# A helical minibinder for a DUF4142 protein

The helical site on this DUF4142 domain-containing protein from Pseudomonadota poses a problem of mixed chemistry. Small and nonpolar residues lie among histidines and charges of both signs, so a binder must cover the first group without stranding the polar groups nearby.

Target: MRHFPTSFAVAVTLSALALPAFAADQPSDPQIAHIAYTAGDIDVKAGQLALEKSQNKAVRAFASDMVRDHKAVNDKALALVKKLNVTPEDNGTSKALSDQAAQKHDELSKLSGAAFDKAYVENEVAFHKTVDGALETTLIPSSSNSELKGLLQTGLKIFQGHLAHAEHLASTLK

Starting 71-residue binder: QEEMTDEEEAEEILYEVLGLIKDIAELLKSEEDKEELFDLYEEFQEYLEEGNLKEVKKYLRKFKKMKKEAQ

Modelled complex:
Amino acid sequence: MRHFPTSFAVAVTLSALALPAFAADQPSDPQIAHIAYTAGDIDVKAGQLALEKSQNKAVRAFASDMVRDHKAVNDKALALVKKLNVTPEDNGTSKALSDQAAQKHDELSKLSGAAFDKAYVENEVAFHKTVDGALETTLIPSSSNSELKGLLQTGLKIFQGHLAHAEHLASTLK
Amino acid sequence: QEEMTDEEEAEEILYEVLGLIKDIAELLKSEEDKEELFDLYEEFQEYLEEGNLKEVKKYLRKFKKMKKEAQ
């Protein structure tokens, strides 16, 4: 009879981020800008939490990349809306993203050690998949200003690269 | 401005590298090769943070070569 190592697994059920269905209508450019900025800011805050709580070098390096890269993209987004004389417009999608992120942040804050590391990285995988999907199906197609569309396409590329890194990192934390 | 600043050039390189990282990771089959890829990416990020554009450009060329070889 083989001995299996006893694994203590804290089963953190990561509810898939169920973004509310985007409104049946296409979001406007000011709303798209707000949604995109909100998504970047959510990731900055999640990365900052990981830098506070994680002692895993790979997780901390990933979190540092999230903070730096999303701040930089958000600065470009802010510069663009100023150039276009557009005021980002709050909306139901931005609010839903923020509310779900606040709830997830509270959940992650209660974890520590390896359980925190795994939950943070898995949340980053799920979040990036959600944002990639929204960019591809809704935000990019709905955008009308060409510079905004170009920035959203750059953001998709960034989120796709981050997703690949997060998926690899998640595979190493099993 | 007619010419890109060093900061603007570094940002464009970062965006290109993130696209390359995605493409390379999809092509690589072993976890050891993926670990090497992401180790190199973290080195790239360190040079990017330091503002070392010369090294940043060297890593861009390295990632382009890695993608070509993985295809």

Every structure and binding outcome here came from computation, and none from experiment. Each step mutated the binder and was compared with the best design so far.

## Helix 1 and the centre of the site

The first step was Lys22Pro + Phe38Val. Lys22, in helix 1, had rested on target Gln160, and Phe38, in helix 2, on target Ala164, His165 and His168. The predicted hold became far looser. The binder shifted, Pro22 met target Lys157, and Val38 found no steady partner. Proline disrupts helices and valine covers less than a ring, so either could have been responsible.

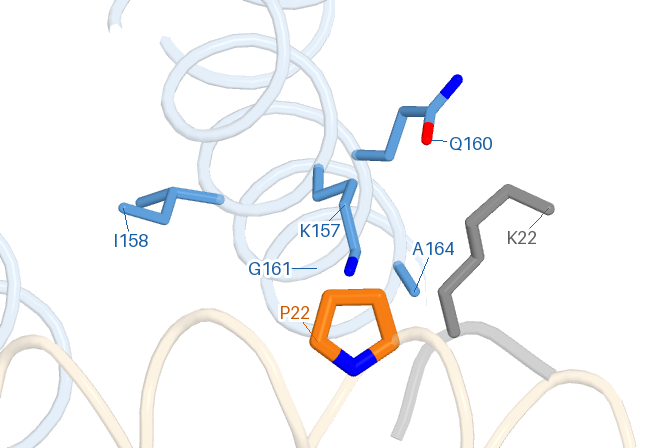
Lys22Pro near target Lys157 and Gln160, with the old side chain gray, the new one orange and target residues blue. Dashes in these pictures mark polar contacts in a single prediction; the text counts only contacts that most of the models share.

Leu14His + Tyr15Phe changed a leucine that grazed target Asp69 and a tyrosine that lay against target Lys76, Thr154 and Ile158. Predicted affinity climbed, and both mutations were kept. His14 packed on target Asp65 and Phe15 on Asp69 and Ile158, while binder Tyr41 gained a hydrogen bond to Asp65. Histidine plausibly suited the acidic patch, and phenylalanine had no hydroxyl to accommodate.

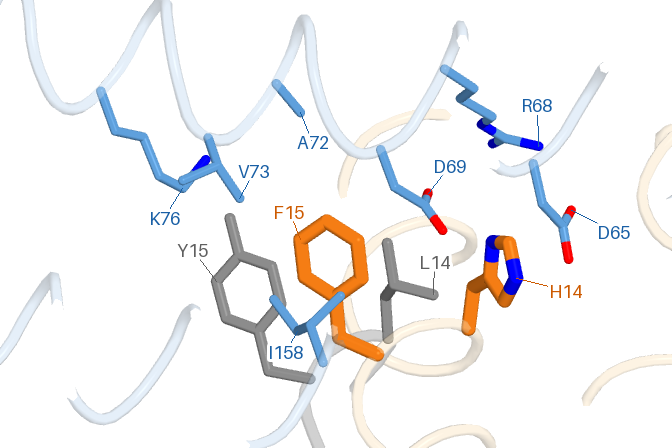
Leu14His + Tyr15Phe beside target Asp65, Asp69 and Ile158.

Next came Leu18Asn + Ile21Thr + Lys22Met + Glu42Ala. Leu18 had covered target Gly161 and His162 and Lys22 had met Gln160, while Ile21 and Glu42 only brushed Gly161 and Ala58, respectively. The variant probably bound far less tightly. No reliable pose emerged, perhaps because polar asparagine made a poor cover for the glycine.

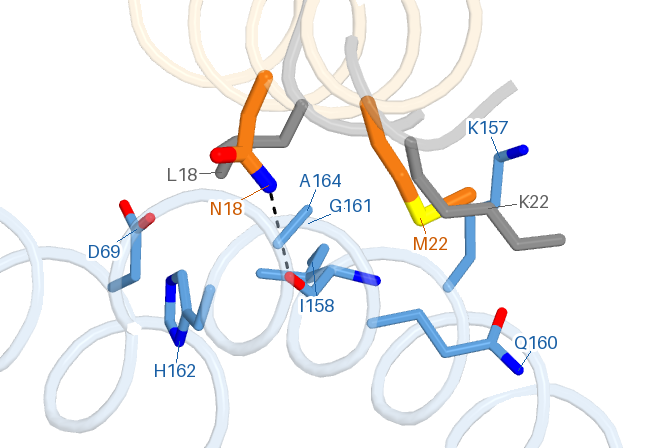
Leu18Asn + Lys22Met near target Gln160, Gly161 and His162.

Phe15His + Gln45Trp replaced the ring on target Asp69 and Ile158 and a glutamine hydrogen-bonded to target Asp65 and the Ala61 backbone. This rendered the modelled binder far less potent. His15 retained only Ile158, Trp45 packed on target Ala61, Ser64 and Asp65 without those bonds, and binder Glu11 lost its salt bridge to target Lys76. Both lost polar bonding and a less hydrophobic ring may have contributed.

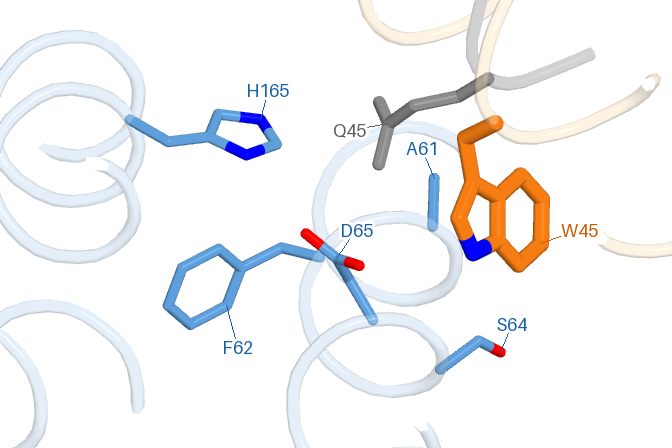
Gln45Trp against target Ala61, Ser64 and Asp65.

His14Phe + Phe15Ala altered the neighbours lying on target Asp65 and on Asp69 and Ile158. The computed grip was much weaker. Phe14 took over Asp69 and Ile158, Ala15 hardly reached the target, and the pose moved, breaking the bond from binder Tyr41 to Asp65. The ring apparently could not be relocated without disturbing the fit.

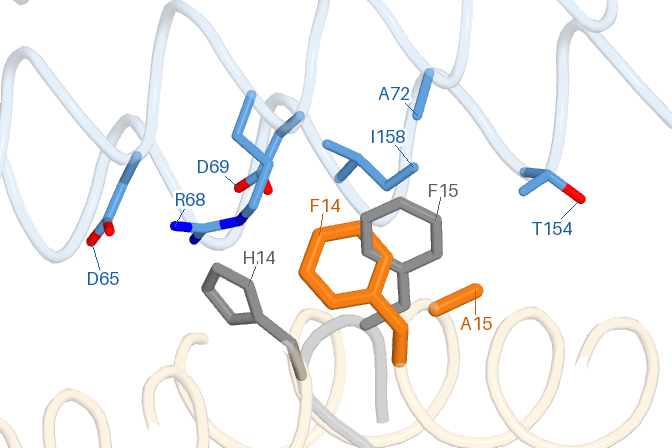
His14Phe + Phe15Ala near target Asp65, Asp69 and Ile158.

## The charged rim

In Glu7Ser + Glu11Lys + Lys34Glu + Glu42Asp, only Glu11 had held a firm contact, its salt bridge to target Lys76. Predicted affinity fell steeply. Lys11 lay on target Ala72 and Glu34 on His168, while Ser7 and Asp42 made little or no contact. Placing a positive charge near Lys76 was a likely cost.

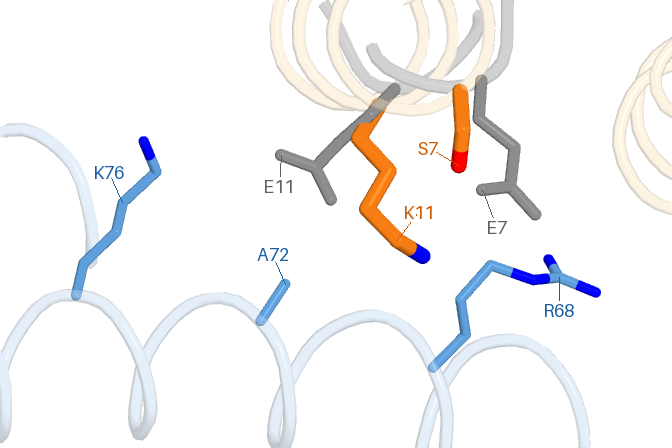
Glu7Ser + Glu11Lys near target Arg68, Ala72 and Lys76.

Glu11Met + Phe38Trp changed the same bridging glutamate and the ring over target Ala164, His165 and His168. The variant was expected to bind about as tightly, and was not adopted. Met11 packed on target Arg68, and Trp38 kept the old ring's partners. The bridge thus seemed dispensable, at least alongside the larger ring.

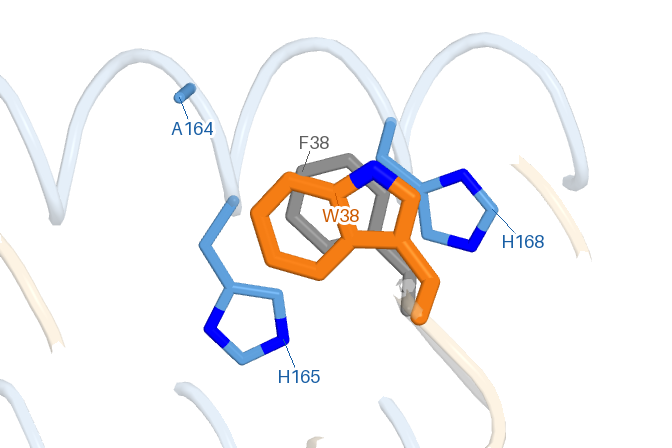
Phe38Trp over target Ala164, His165 and His168.

Glu42Ser + Glu49Asp shortened two helix 2 side chains, the first skimming target Ala58 and the second lacking a steady partner. The pair made the binder more potent in the prediction and was carried forward. Ser42 made no lasting contact, but Asp49 formed a salt bridge with target Arg68, and binder Leu18 regained target Ile158. The shorter acid may have presented its charge better.

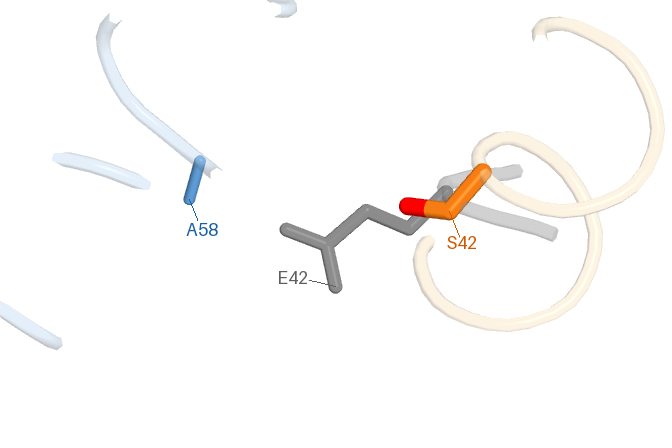
Glu42Ser near target Ala58.

## The face along target Ile158 and His165

Phe15Tyr + Glu55Met restored a hydroxyl to the ring on target Asp69 and Ile158 and changed a helix 3 residue outside the interface. The predicted hold loosened greatly. Tyr15 kept the same partners and Met55 had none, so the contacts did not explain the loss.

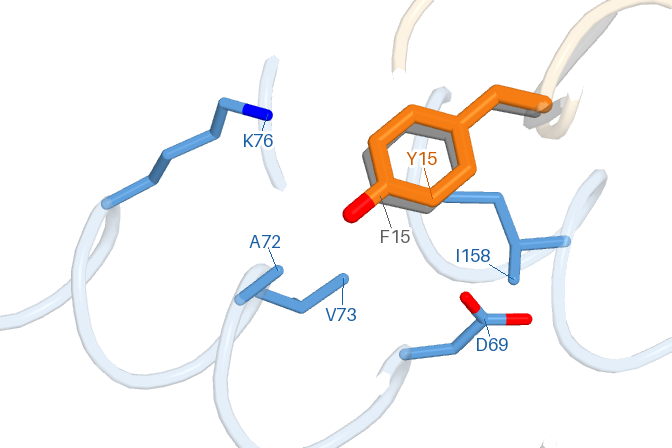
Phe15Tyr beside target Asp69 and Ile158.

Phe15Tyr + Leu18Ile + Lys22Leu + Lys34Ser altered the residues covering target Asp69, Ile158 and Gln160 through His162, plus a lysine just reaching His168. Computed affinity dropped sharply. The binder had no dependable placement. Isoleucine branches close to the backbone and may have fitted worse than leucine, though it was only one suspect.

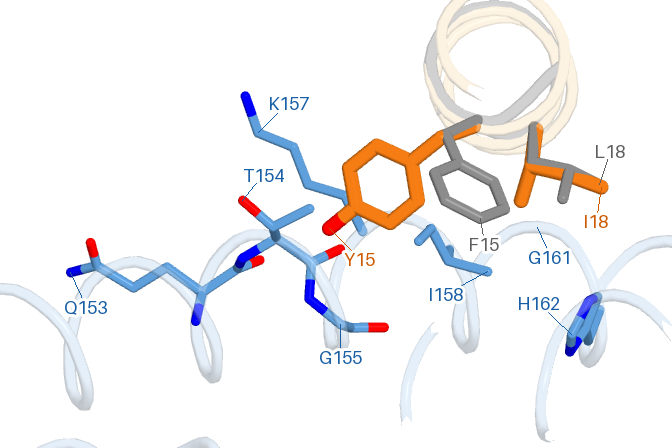
Phe15Tyr + Leu18Ile near target Ile158, Gly161 and His162, laid onto the earlier design's pose.

Lys22Met + Asp49Pro replaced the partners of target Gln160 and Arg68. The variant probably bound much more weakly. Its position was uncertain, and proline, which removed the bridging charge, could also have distorted helix 2.

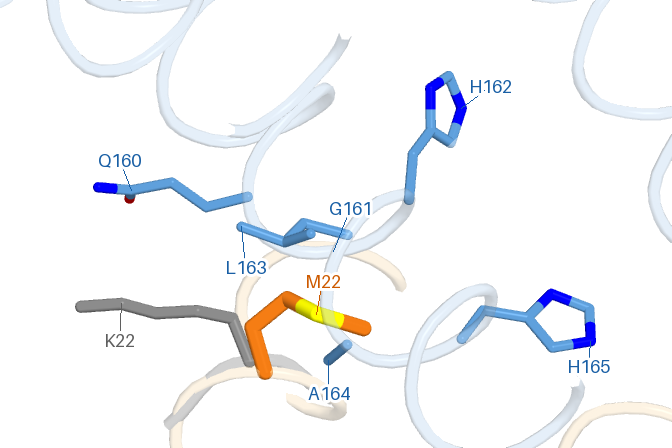
Lys22Met near target Gln160 and Gly161, laid onto the earlier design's pose.

Phe15Tyr + Phe38Trp + Tyr41Glu + Leu48Met changed both interface phenylalanines, a tyrosine that bonded to target Asp65 and packed on His165, and a leucine grazing Arg68. Modelled potency was far lower. No trustworthy complex resulted. Trp38 had been tolerated earlier, so suspicion fell more on Tyr15 and on Glu41, an acid placed near Asp65.

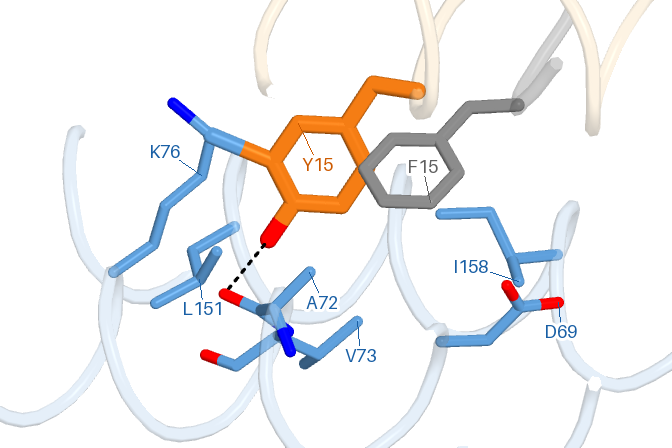
Phe15Tyr near target Asp69, Lys76 and Ile158.

The next step was His14Asp + Lys22Thr + Ala25Leu + Lys34Glu. His14 by then hydrogen-bonded to target Asp69 and Lys22 lay on Gln160, while Ala25 and Lys34 brushed Ala164 and His168. The predicted hold was looser. Thr22 bonded to the target Gly161 backbone, Leu25 packed on Ala164 and Glu34 bonded to His168. Asp14 bridged to target Arg68 but sat near Asp69, and that repulsion may have outweighed the new contacts.

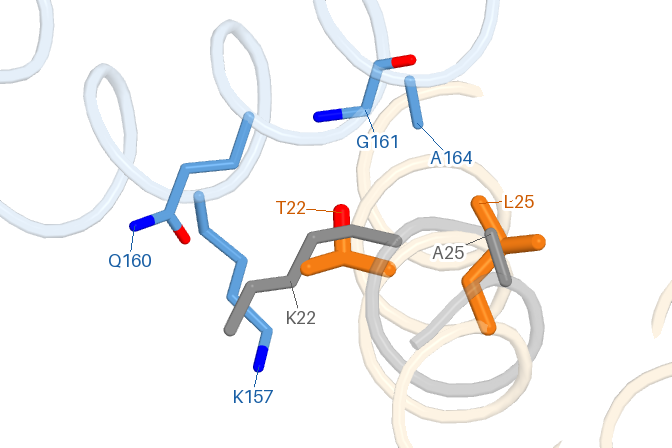
Lys22Thr + Ala25Leu beside target Gln160, Gly161 and Ala164.

Glu11Tyr + Phe38Leu exchanged the partner of target Lys76 and the ring on the target's histidines. Expected affinity fell a long way. No pose could be trusted. Since Glu11 had proved replaceable once, losing the flat aromatic face seemed the likelier cause.

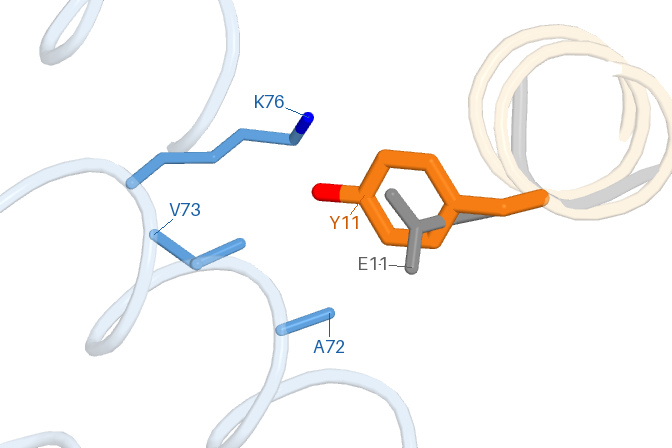
Glu11Tyr near target Ala72, Val73 and Lys76, laid onto the earlier design's pose.

Phe15Leu + Ile21Thr + Lys22Glu + Phe38Ile replaced the rings on target Ile158 and His165, the lysine on Gln160 and an isoleucine skimming Gly161 and Ala164. Binding was probably far weaker. The docking was unresolved, suggesting that aliphatic side chains could not stand in for both rings.

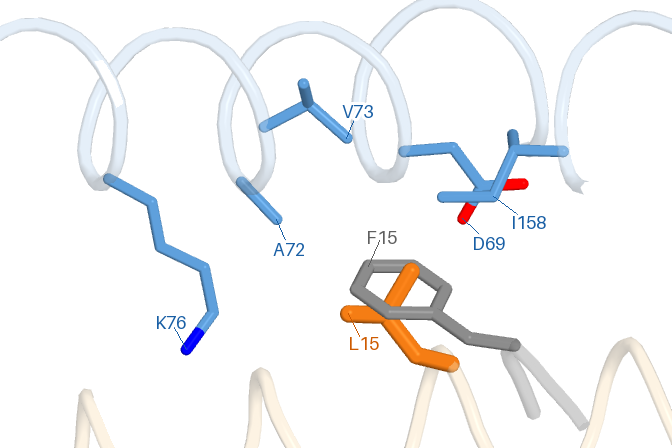
Phe15Leu near target Asp69 and Ile158.

Leu18Lys + Phe38Leu changed the residues covering target Ile158, Gly161 and His162 and the adjoining Ala164, His165 and His168. The modelled binder was much less potent. It settled into no clear pose, plausibly because a charge entered the packed centre as a ring left it.

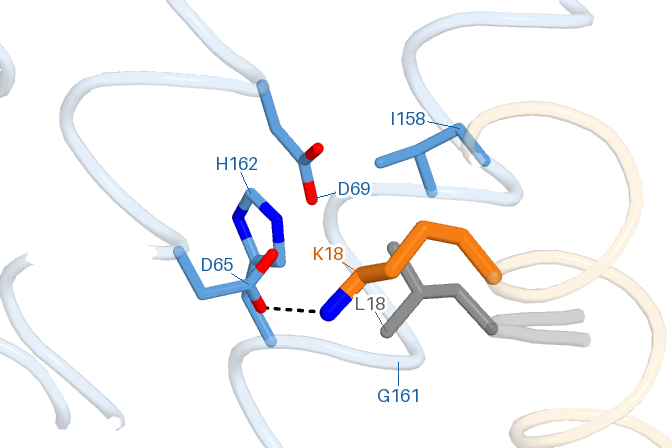
Leu18Lys near target Ile158, Gly161 and His162.

## Helix 2 along target Arg68 and His168

In Glu35Gln + Gln45Ser + Leu48Tyr + Glu55Met, Gln45 had bonded to target Ala61 and Asp65, Glu35 and Leu48 had grazed His168 and Arg68, and Glu55 had touched nothing steadily. The predicted hold tightened, and all four mutations were kept. Gln35 hydrogen-bonded to His168, Ser45 to Asp65 and Arg68, and Tyr48 packed on Arg68, to which binder His14 also bonded. Surrounding this arginine probably helped, although no mutation was tested alone. Met55 again made no contact, and its presence here pointed to Tyr15 in the earlier Phe15Tyr + Glu55Met loss.

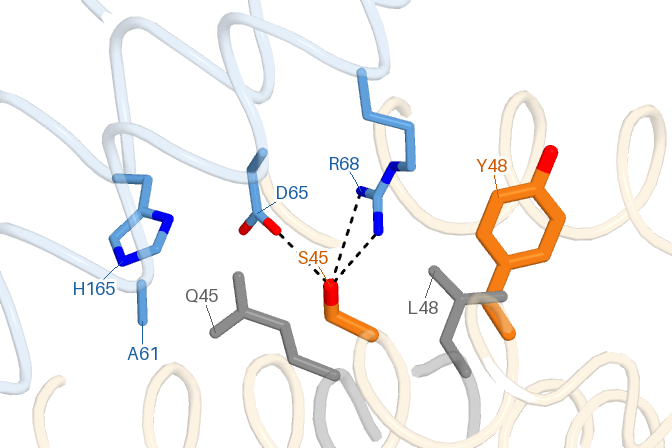
Gln45Ser + Leu48Tyr beside target Asp65 and Arg68.

Glu31Gly + Leu60His removed a hydrogen bond to target Ser171 and changed a helix 3 residue with no steady target contact. Computed affinity was essentially preserved, and the pair was not adopted. Gly31 only brushed target His168 and His60 stayed clear, suggesting that this peripheral bond was worth little.

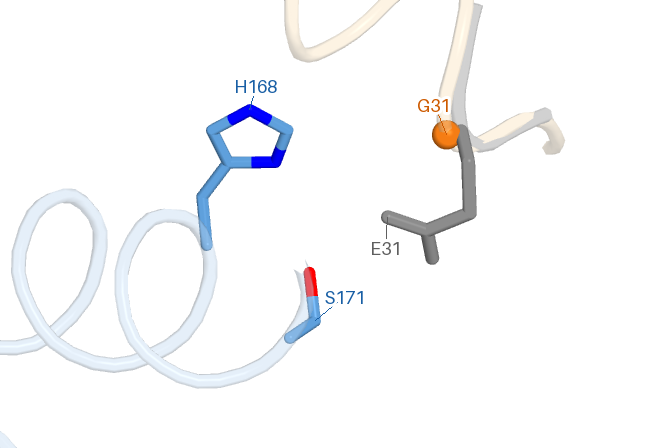
Glu31Gly near target His168 and Ser171.

## What the target asks of a binder

The best design carried Leu14His + Tyr15Phe + Glu35Gln + Glu42Ser + Gln45Ser + Leu48Tyr + Glu49Asp + Glu55Met. It had a confidently modelled interface and was predicted to bind far better than the start.

Final binder: QEEMTDEEEAEEIHFEVLGLIKDIAELLKSEEDKQELFDLYSEFSEYYDEGNLKMVKKYLRKFKKMKKEAQ

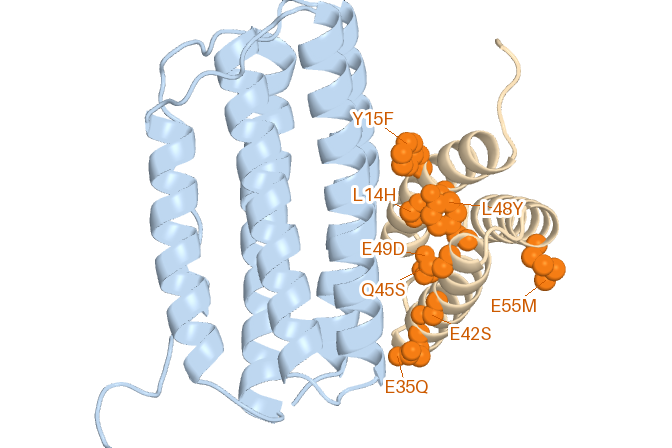
The final complex, with the target pale blue, the binder pale orange and side chains that differ from the start as orange spheres.

The predictions favored a hydrophobic centre: binder Phe15 on target Ile158, Leu18 across Gly161 and His162, and an aromatic residue at 38 over Ala164, His165 and His168, with Tyr41 alongside. Around it they favored polar partners, namely binder His14, Ser45, Tyr48 and Asp49 at target Arg68, and Gln35 at His168. Binder Lys22 on target Gln160 was never replaced without a predicted loss, whereas the polar bonds of Glu11 and Glu31 appeared negotiable.

The predictions disfavored helical prolines, substitutes for binder Phe15 or Leu18, aliphatic residues at 38, lysine at 11, and acids at 14 or 41 beside the target's aspartates. Because the mutations always came in groups, each of these preferences remained an inference.